# Tuning a minibinder against chorismate lyase

The starting design is a helical minibinder of 78 residues that rests its first and third helices against chorismate lyase from Rhodogorgonaceae. Every structure and effect described here comes from computer prediction, not measurement.

Target sequence: MTLRKHFISFYIINRSNLSKNLHNIPITWRLIIIGQGSFTQNLNSITGEKIYVELVSQKVKINRLNPLTNHTIRRVWIKNKQGNKLAFAESYWNQSDRFFANLTSEQPIGKSLIEFETDFYKEIQQIEYGHSYLLEKAFRTQEPIWSRKYSIWHDSRPIATIREFFSNELIKYLI

Starting binder sequence: SEERRERIGAFIFATERQIQKMEKLLRQGYVTQEEVDYFYRVLEIVKSEKGSLDEYEDLVREAFRKLEEAQEEAARRQ

Here is the predicted structure of the unmutated complex.
């Protein structure tokens, strides 16, 4: 199941026009979408609760013609202690990449990268706002969903791509 | 195809969400029935399944822009 196919985007900001369109994102959402640092750890601090990762699927996509392009696709819910879903994340990385070899089913990708004690940076590729039956049902909302897609870079090379979809409940923790 | 059917279902769902919001604005006196009826016409077009997915995407996105304008105008009047 691919949530991307069921997501109907009304508003798209691409990297090339991000700075010109930043004001079209409500300021509280800018903190979540554009902000630096560990959002999951910030949620833990704000709520006073541990943030949990629920693995939905992790699959290897095989390219028999070029196995060096085999990649992993991982899908997770990010949840609070009560089991409320706060975000959905879909991640892609090269199957042979050493940065993800020890990633467990309950571990956020950001935490795995911190363990390598080397520089990584995030580059936002796309921000979207839209509707999804599956996400709105999961987040228990009738409001559109903000989403961001970004790449993680190391040594001038992209090592992962991540797309996140955010629950509207996140705003309540920031107000 | 199954993929086409899934995409059409997604457009129907998105339009129904827009209608729910327009109906709320109508009850509050911020939009007219004519403005709401536009969204019902979009829903009929998508449900007919006679058009292309690109046409549906354009229609649903234009409908969203109209909803957003109505919501902004309502907010200014509050």
């Amino acid at each position: 199941m691919t949530l991307r196919k069921h997501f109907i985007s009304f508003y798209i900001i691409n990297r090339s026009n991000l700075s010109k369109n930043l004001h079209n994102i409500p300021i509280t959402w800018r903190l979540i979408i554009i902000g630096q640092g560990s959002f999951t750890q910030n949620l833990n601090s704000i709520t006073g609760e541990k943030i949990y990762v629920e693995l939905v699927s992790q699959k290897v996509k095989i390219n028999r013609l070029n196995p060096l392009t085999n990649h992993t696709i991982r899908r997770v819910w990010i949840k609070n202690k009560q089991g409320n879903k706060l975000a959905f994340a879909e991640s892609y990385w090269n199957q042979s990449d050493r940065f993800f070899a020890n990633l467990t089913s309950e571990q956020p990708i950001g935490k795995s990268l911190i363990e390598f004690e080397t520089d990584f940076y995030k580059e936002i590729q796309q921000i979207e706002y839209g509707h999804s039956y599956l996400l709105e049902k999961a987040f228990r909302t009738q409001e559109p969903i903000w989403s961001r897609k970004y790449s993680i870079w190391h040594d001038s090379r992209p090592i992962a791509t991540i797309r996140e979809f955010f629950s509207n409940e996140l705003i309540k923790y920031l107000i | 195809s199954e993929e086409r059917r899934e995409r059409i279902g997604a457009f129907i769902f998105a339009t129904e969400r827009q209608i729910q919001k327009m109906e709320k604005l109508l009850r509050q006196g911020y939009v007219t029935q004519e403005e709401v009826d536009y969204f019902y016409r979009v829903l009929e077009i998508v449900k007919s399944e006679k058009g292309s997915l690109d046409e549906y995407e354009d229609l649903v996105r234009e409908a969203f822009r109209k909803l957003e304008e109505a919501q902004e105008e309502a907010a200014r009047r509050q």

Helix 1 supplies most of the interface. It begins beside the target's K5 and H6, crosses strand residues I8, F10 and H131, and reaches the target's acidic E136 and E143. Helix 3 lies over target strand residues S9, F10 and Y129. Each candidate adds mutations to the working design, meaning the best binder so far, and is compared with it.

## F13W and R17N

Problem: Predict the direction in which F13W with R17N shifts affinity for the target.

Solution: Downward; predicted affinity drops sharply. In helix 1, binder F13 lies against target H131, S132, Y133 and E136, while binder R17 touches H131 and Q142 and forms a salt bridge with E136. The candidate cannot be placed reliably and is discarded. Tryptophan may be too bulky, and the short, neutral asparagine cannot replace a salt bridge.

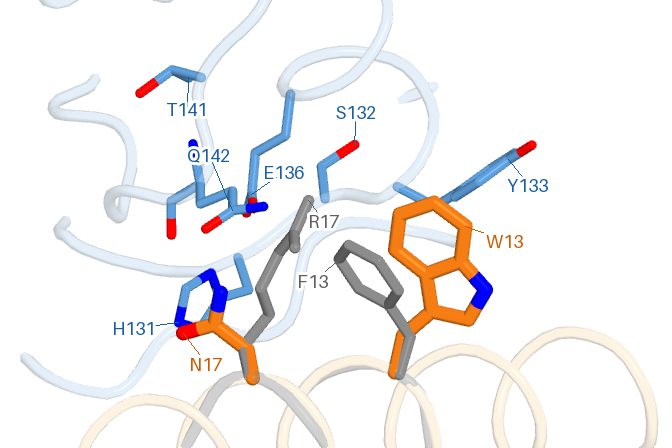
F13W and R17N overlaid on the earlier pose near target H131, Y133 and E136, with old side chains gray, new ones orange and target residues blue. In every panel, a dashed line is a polar contact in that particular model; the description keeps to bonds found in a majority of the models.

## R17H and F64S

Problem: Do R17H and F64S make this binder stickier to the target?

Solution: No, it is predicted to be far less sticky, so neither is kept. No dependable binding arrangement emerges. Histidine lacks arginine's reach toward target E136, and serine removes the helix 3 ring that covers target F10 and Y129. Either loss could be responsible.

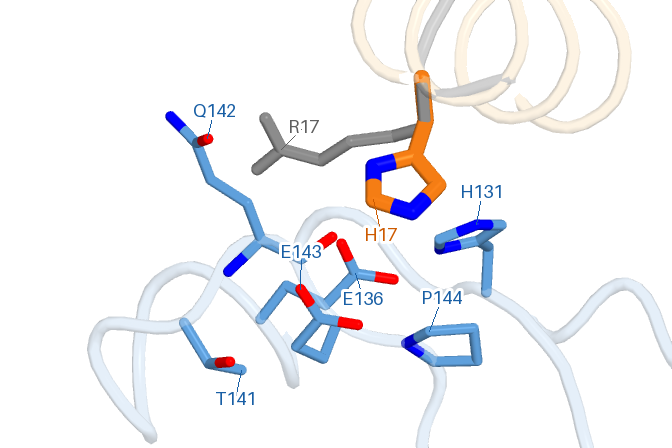
R17H overlaid on the earlier pose near target H131, E136 and Q142.

## E3R and A14G

Problem: Should the candidate with E3R and A14G bind worse than the working design?

Solution: Yes, it is expected to bind far worse and is dropped. Its position on the target is uncertain. Binder E3 sits against target K5, which might repel an arginine. Binder A14 nestles among target I8, F10 and H131, so glycine removes a well-placed methyl group and may also loosen helix 1.

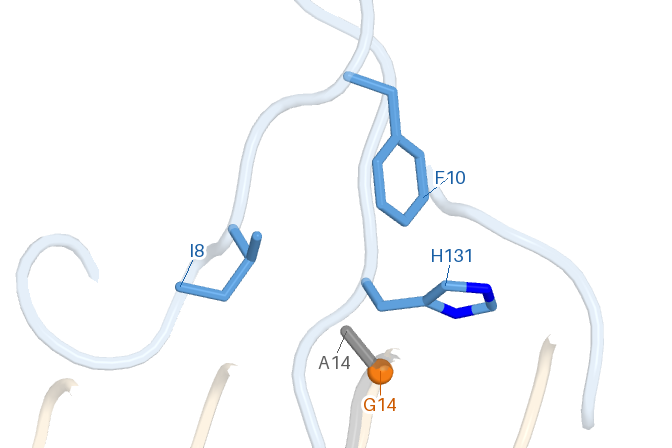
A14G overlaid on the earlier pose among target I8, F10 and H131.

## K21Y and R61M

Problem: Are K21Y and R61M a gain-of-affinity pair?

Solution: No, they greatly reduce predicted affinity, and the starting design stays. Tyrosine cannot keep the salt bridge from binder K21 to target E143, and methionine cannot replace arginine as a hydrogen-bond donor from helix 3 to the backbone of target S9. These losses may explain why no convincing complex appears.

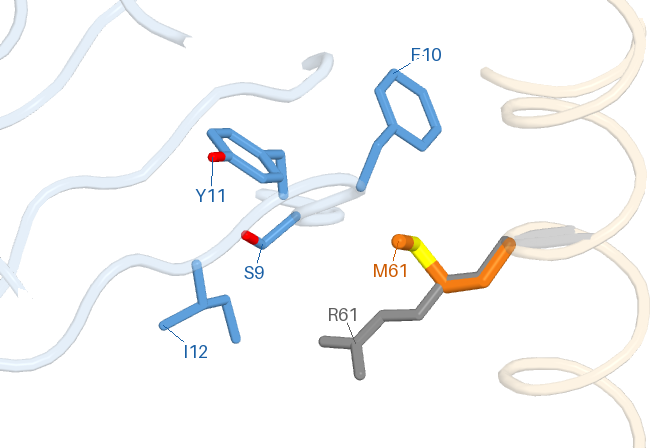
R61M overlaid on the earlier pose beside target S9, F10 and I12.

## R7H and F64Y

Problem: Predict which way R7H with F64Y moves affinity.

Solution: Upward; affinity likely rises, and both mutations enter the working design. Binder R7 touches target K5 and hydrogen-bonds to its backbone, whereas the new histidine leans on target H6. Binder Y64 preserves the aromatic contact with target F10 and Y129, and binder R61 gains contact with target I12. The rings may fit these surfaces better, but their contributions cannot be separated.

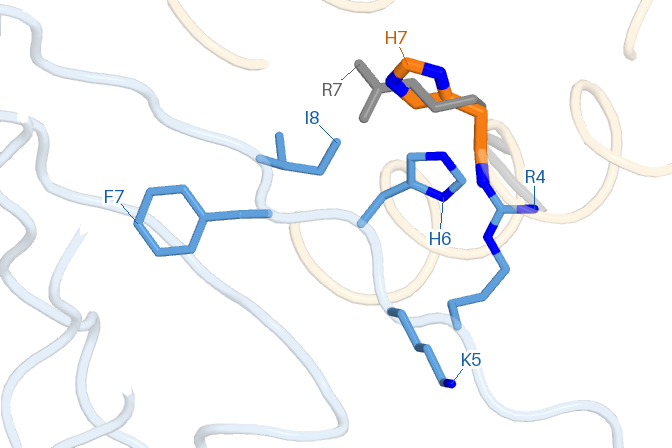
R7H beside target K5, H6 and I8.

## F13Y and E57Q

Problem: Do F13Y and E57Q make the binder stickier?

Solution: Yes, it is predicted to be stickier, and both are carried forward. Binder Y13 keeps its ring against target H131, Y133 and E136, leaves S132, and adds a hydrogen bond to E136. In helix 3, E57 has no lasting partner, but Q57, whose amide can donate a hydrogen bond, engages the backbone of target S9. The new bonds seem to outweigh two losses: binder R17's salt bridge to target E136 and binder R61's contact with target I12.

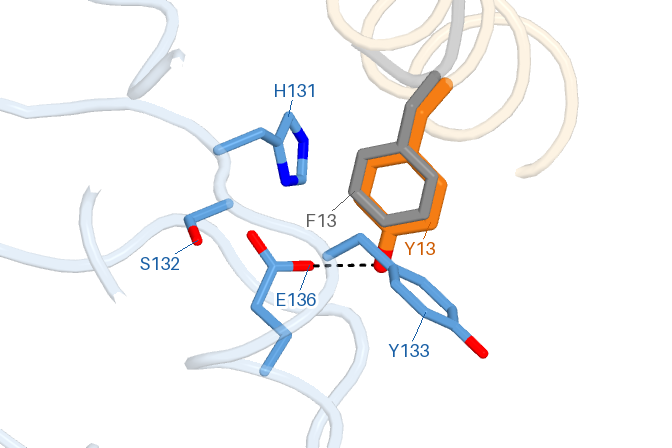
F13Y beside target H131, S132, Y133 and E136.

## E6Q, Y13L, R61Y and Y64V

Problem: Should we expect weaker binding with E6Q, Y13L, R61Y and Y64V?

Solution: Yes, predicted binding is far weaker, and all four are rejected. In the working design, binder E6 forms a salt bridge with target K5, and binder R61 rests on target F10. The candidate neutralizes both and replaces the rings at 13 and 64 with smaller aliphatic groups. It finds no reliable placement, plausibly because both helices lose their fit at once.

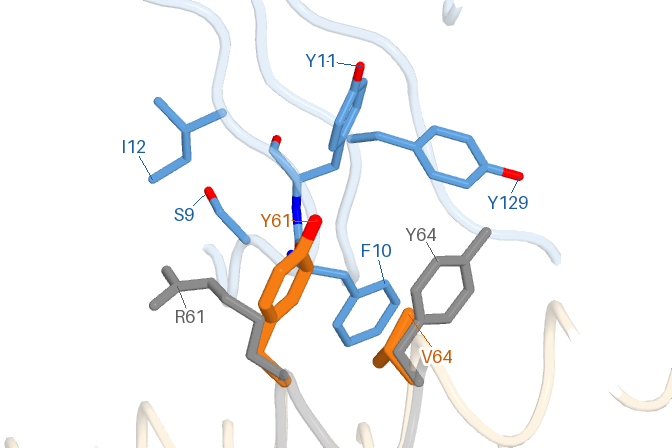
R61Y and Y64V overlaid on the earlier pose near target S9, F10 and Y129.

## E3D and E72R

Problem: Is E3D with E72R a gain-of-affinity change?

Solution: No, predicted affinity is about unchanged, so the working design stands. Binder E3 only grazes target K5 and H6, while the shorter aspartate hydrogen-bonds to H6. Position 72 in helix 3 makes no persistent contact with either charge. An added hydrogen bond does not guarantee a gain.

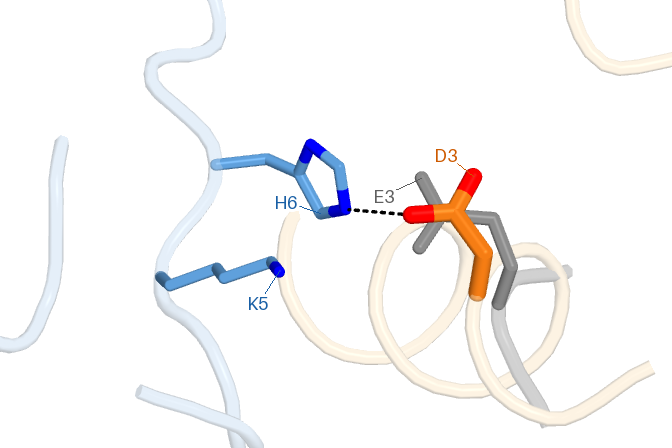
E3D beside target K5 and H6.

## Y13I and Q57E

Problem: Predict how affinity shifts with Y13I and Q57E.

Solution: Downward; affinity likely falls steeply, and neither is kept. The binding geometry becomes uncertain. Isoleucine offers neither a flat ring for target H131 and Y133 nor a hydroxyl for E136, and glutamate lacks the amide suited to the backbone of target S9. Earlier designs dock with E57, which casts suspicion on Y13I without isolating it.

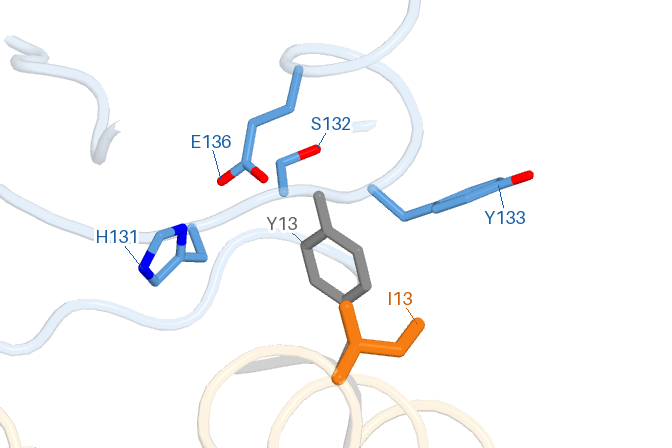
Y13I near target H131, Y133 and E136.

## H7M and Y13I

Problem: Is the binder stickier with H7M and Y13I?

Solution: No, it is modelled as far less sticky and is set aside. Methionine replaces the ring that meets target H6, and isoleucine again removes the one against target H131 and Y133. Neither candidate carrying Y13I docks convincingly, which strengthens the inference that binder position 13 needs an aromatic side chain.

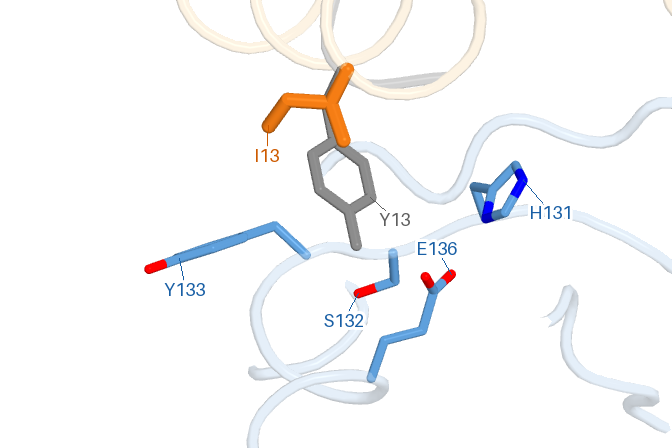
Y13I overlaid on the earlier pose near target H131, Y133 and E136.

## E3D, Q20E, K24R and E49G

Problem: Should E3D, Q20E, K24R and E49G together bind worse than the working design?

Solution: No, this candidate is predicted to bind better, and all four mutations are adopted. Where E3 merely brushes the target, binder D3 forms a salt bridge with target K5 and hydrogen-bonds to H6 through both backbone and side chain. Binder H7 also gains a hydrogen bond to target H6.

Binder E20, like Q20, only skims target Q142, while position 24 in helix 1 and loop position 49 have no steady partner before or after. The new contacts cluster near D3, yet E3D with E72R brings no gain, so aspartate alone cannot take the credit.

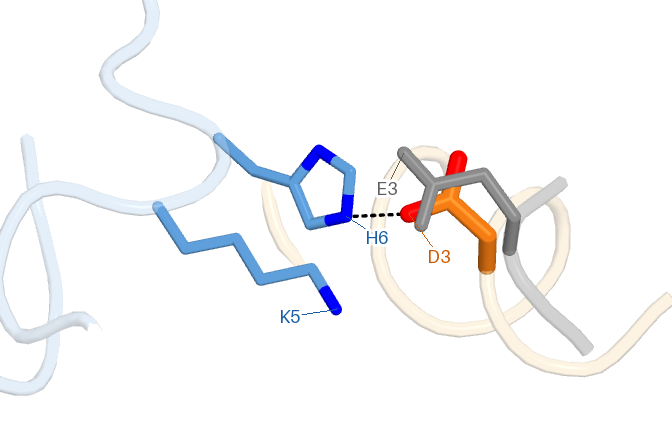
E3D next to target K5 and H6.

## R17S and R61Q

Problem: Are R17S and R61Q gain-of-affinity mutations when combined?

Solution: No, computed affinity is greatly reduced, and both arginines stay. Binder S17 still touches target H131 but no longer reaches Q142, and binder Q61 rests on target F10 as arginine does. Farther away, target H6 loses its hydrogen bonds to binder H7 and the D3 backbone. Shorter, uncharged side chains may let the whole binder shift.

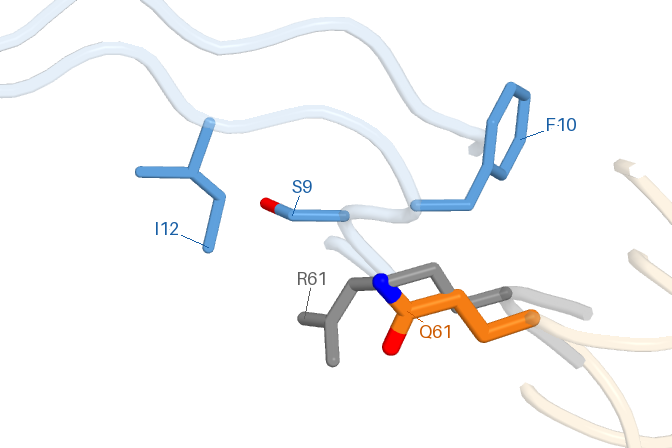
R61Q beside target S9, F10 and I12.

## Q18M and E72R

Problem: Predict the direction of the affinity change for Q18M with E72R.

Solution: Upward; affinity likely rises, and both join the working design. In helix 1, Q18 hardly reaches target F10, whereas the flexible, nonpolar M18 settles against its ring. Binder R61 loses its own packing there, and R72 still has no stable target contact. Methionine is the likelier contributor, although it is not tested alone.

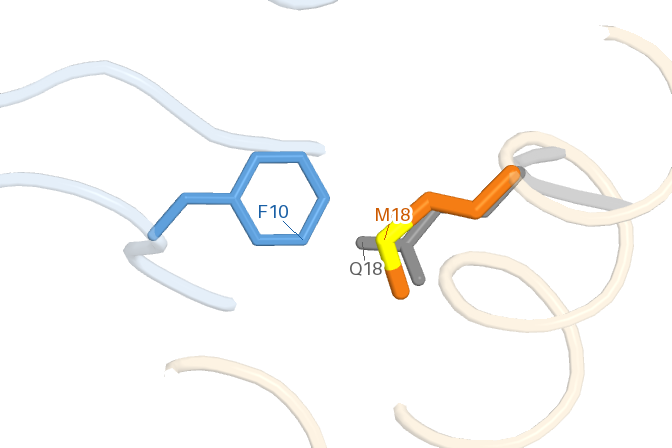
Q18M beside target F10.

## E6N and A14F

Problem: Do E6N and A14F give a stickier binder?

Solution: No, the prediction is a far less sticky one, and both are dropped. Asparagine gives up binder E6's salt bridge to target K5. Phenylalanine probably overfills the space that binder A14 occupies among target I8, F10 and H131, though there is no trustworthy complex to confirm a clash.

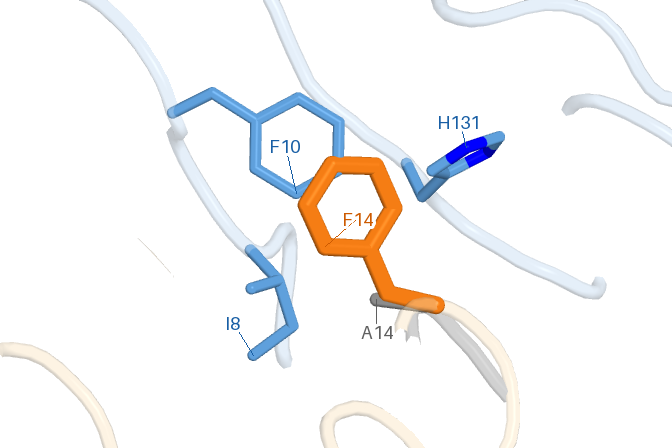
A14F overlaid on the earlier pose among target I8, F10 and H131.

## H7K, F11L, Y13F and Y64F

Problem: Should the candidate with H7K, F11L, Y13F and Y64F bind worse than the working design?

Solution: Yes, far worse by prediction, so it is not kept. Its placement is unresolved. Lysine replaces the histidine bonded to target H6, leucine shrinks the side chain covering target I8, and F13 lacks the hydroxyl for target E136. Binder F64 retains a ring for target F10 and Y129. The starting design docks with phenylalanine at both 13 and 64, so the missing hydroxyls may not be the whole explanation.

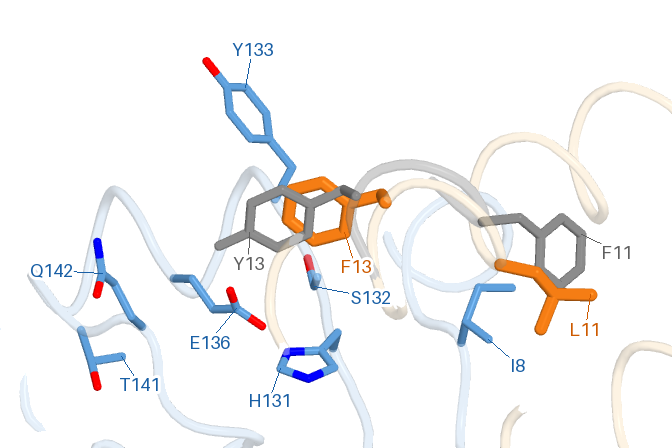
Y13F and F11L near target I8, H131, Y133 and E136.

## A10D and Y64Q

Problem: Does A10D with Y64Q bring a gain in affinity?

Solution: No, it brings a large predicted loss, and the working design is unchanged. Binder D10 keeps alanine's contacts with target H6 and I8 and adds a hydrogen bond to H6, but puts a charge beside the nonpolar I8. Binder Q64 holds on to target F10 and loses Y129.

Other contacts rearrange. Binder D3 loses a hydrogen bond to target H6, binder A14 leaves target I8, and binder E6 trades its salt bridge with target K5 for contact with H6. Binder R61 regains target S9 and F10, apparently too little to offset poorer nonpolar packing.

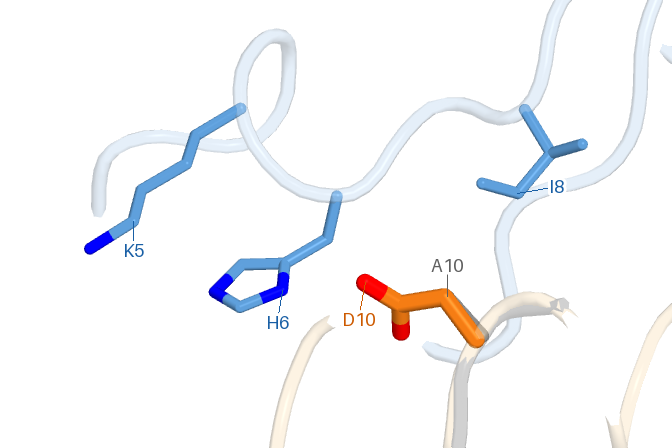
A10D beside target K5, H6 and I8.

## H7R, M18I, V60A and R61K

Problem: Predict which way H7R, M18I, V60A and R61K shift affinity.

Solution: Downward; affinity likely drops, and none is adopted. Binder R7 touches target H6 without histidine's hydrogen bond, and binder D3 also loses a bond to that residue. Binder I18 and A60 stay on target F10, now joined by binder K61, while binder E6 and Y13 pick up target H6 and S132, respectively. The lost bonds and alanine's smaller surface may outweigh these additions.

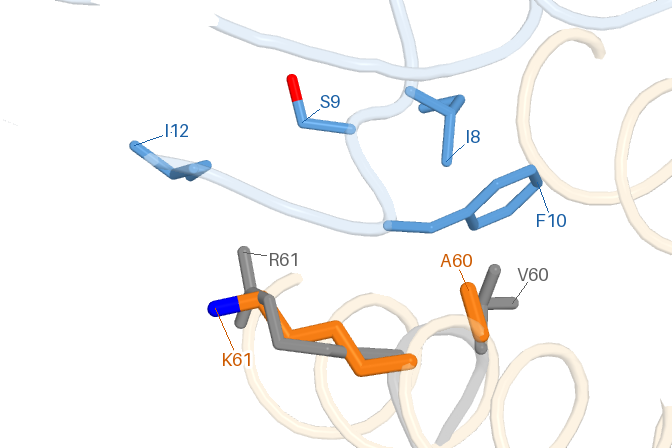
R61K and V60A near target I8, S9, F10 and I12.

## What the target wants from a binder

The best design overall carries E3D, R7H, F13Y, Q18M, Q20E, K24R, E49G, E57Q, F64Y and E72R. Its interface is confidently modelled, and it is predicted to bind far better than the starting design.

Final binder sequence: SEDRREHIGAFIYATERMIEKMERLLRQGYVTQEEVDYFYRVLEIVKSGKGSLDEYQDLVREAYRKLEEAQREAARRQ

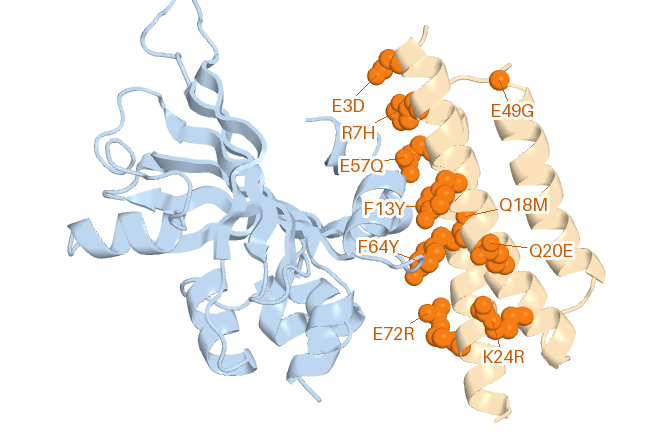
The whole final complex, with the target pale blue, the binder pale orange and side chains that differ from the start as orange spheres.

The predictions favor a close nonpolar fit over target I8 and F10, with small alanines at binder positions 10 and 14 surrounded by F11, M18 and V60. They also favor a tyrosine at 13, which meets target H131 and Y133 and hydrogen-bonds to E136, and an aromatic ring at 64 that spans target F10 and Y129.

Around this core, the preferred binder offers acidic D3 and E6 to target K5, hydrogen bonds from D3 and H7 to target H6, and the Q57 amide to the backbone of target S9. It keeps long, basic side chains at R17, against target H131 and Q142, and at K21, opposite target E143.

The predictions disfavor candidates with tryptophan or an aliphatic residue at 13, glycine or a bulky ring at 14, aspartate at 10, a shorter residue at 17, or no ring at 64. Every mutation here is tested alongside others, so these preferences remain inferences, strongest where several candidates agree.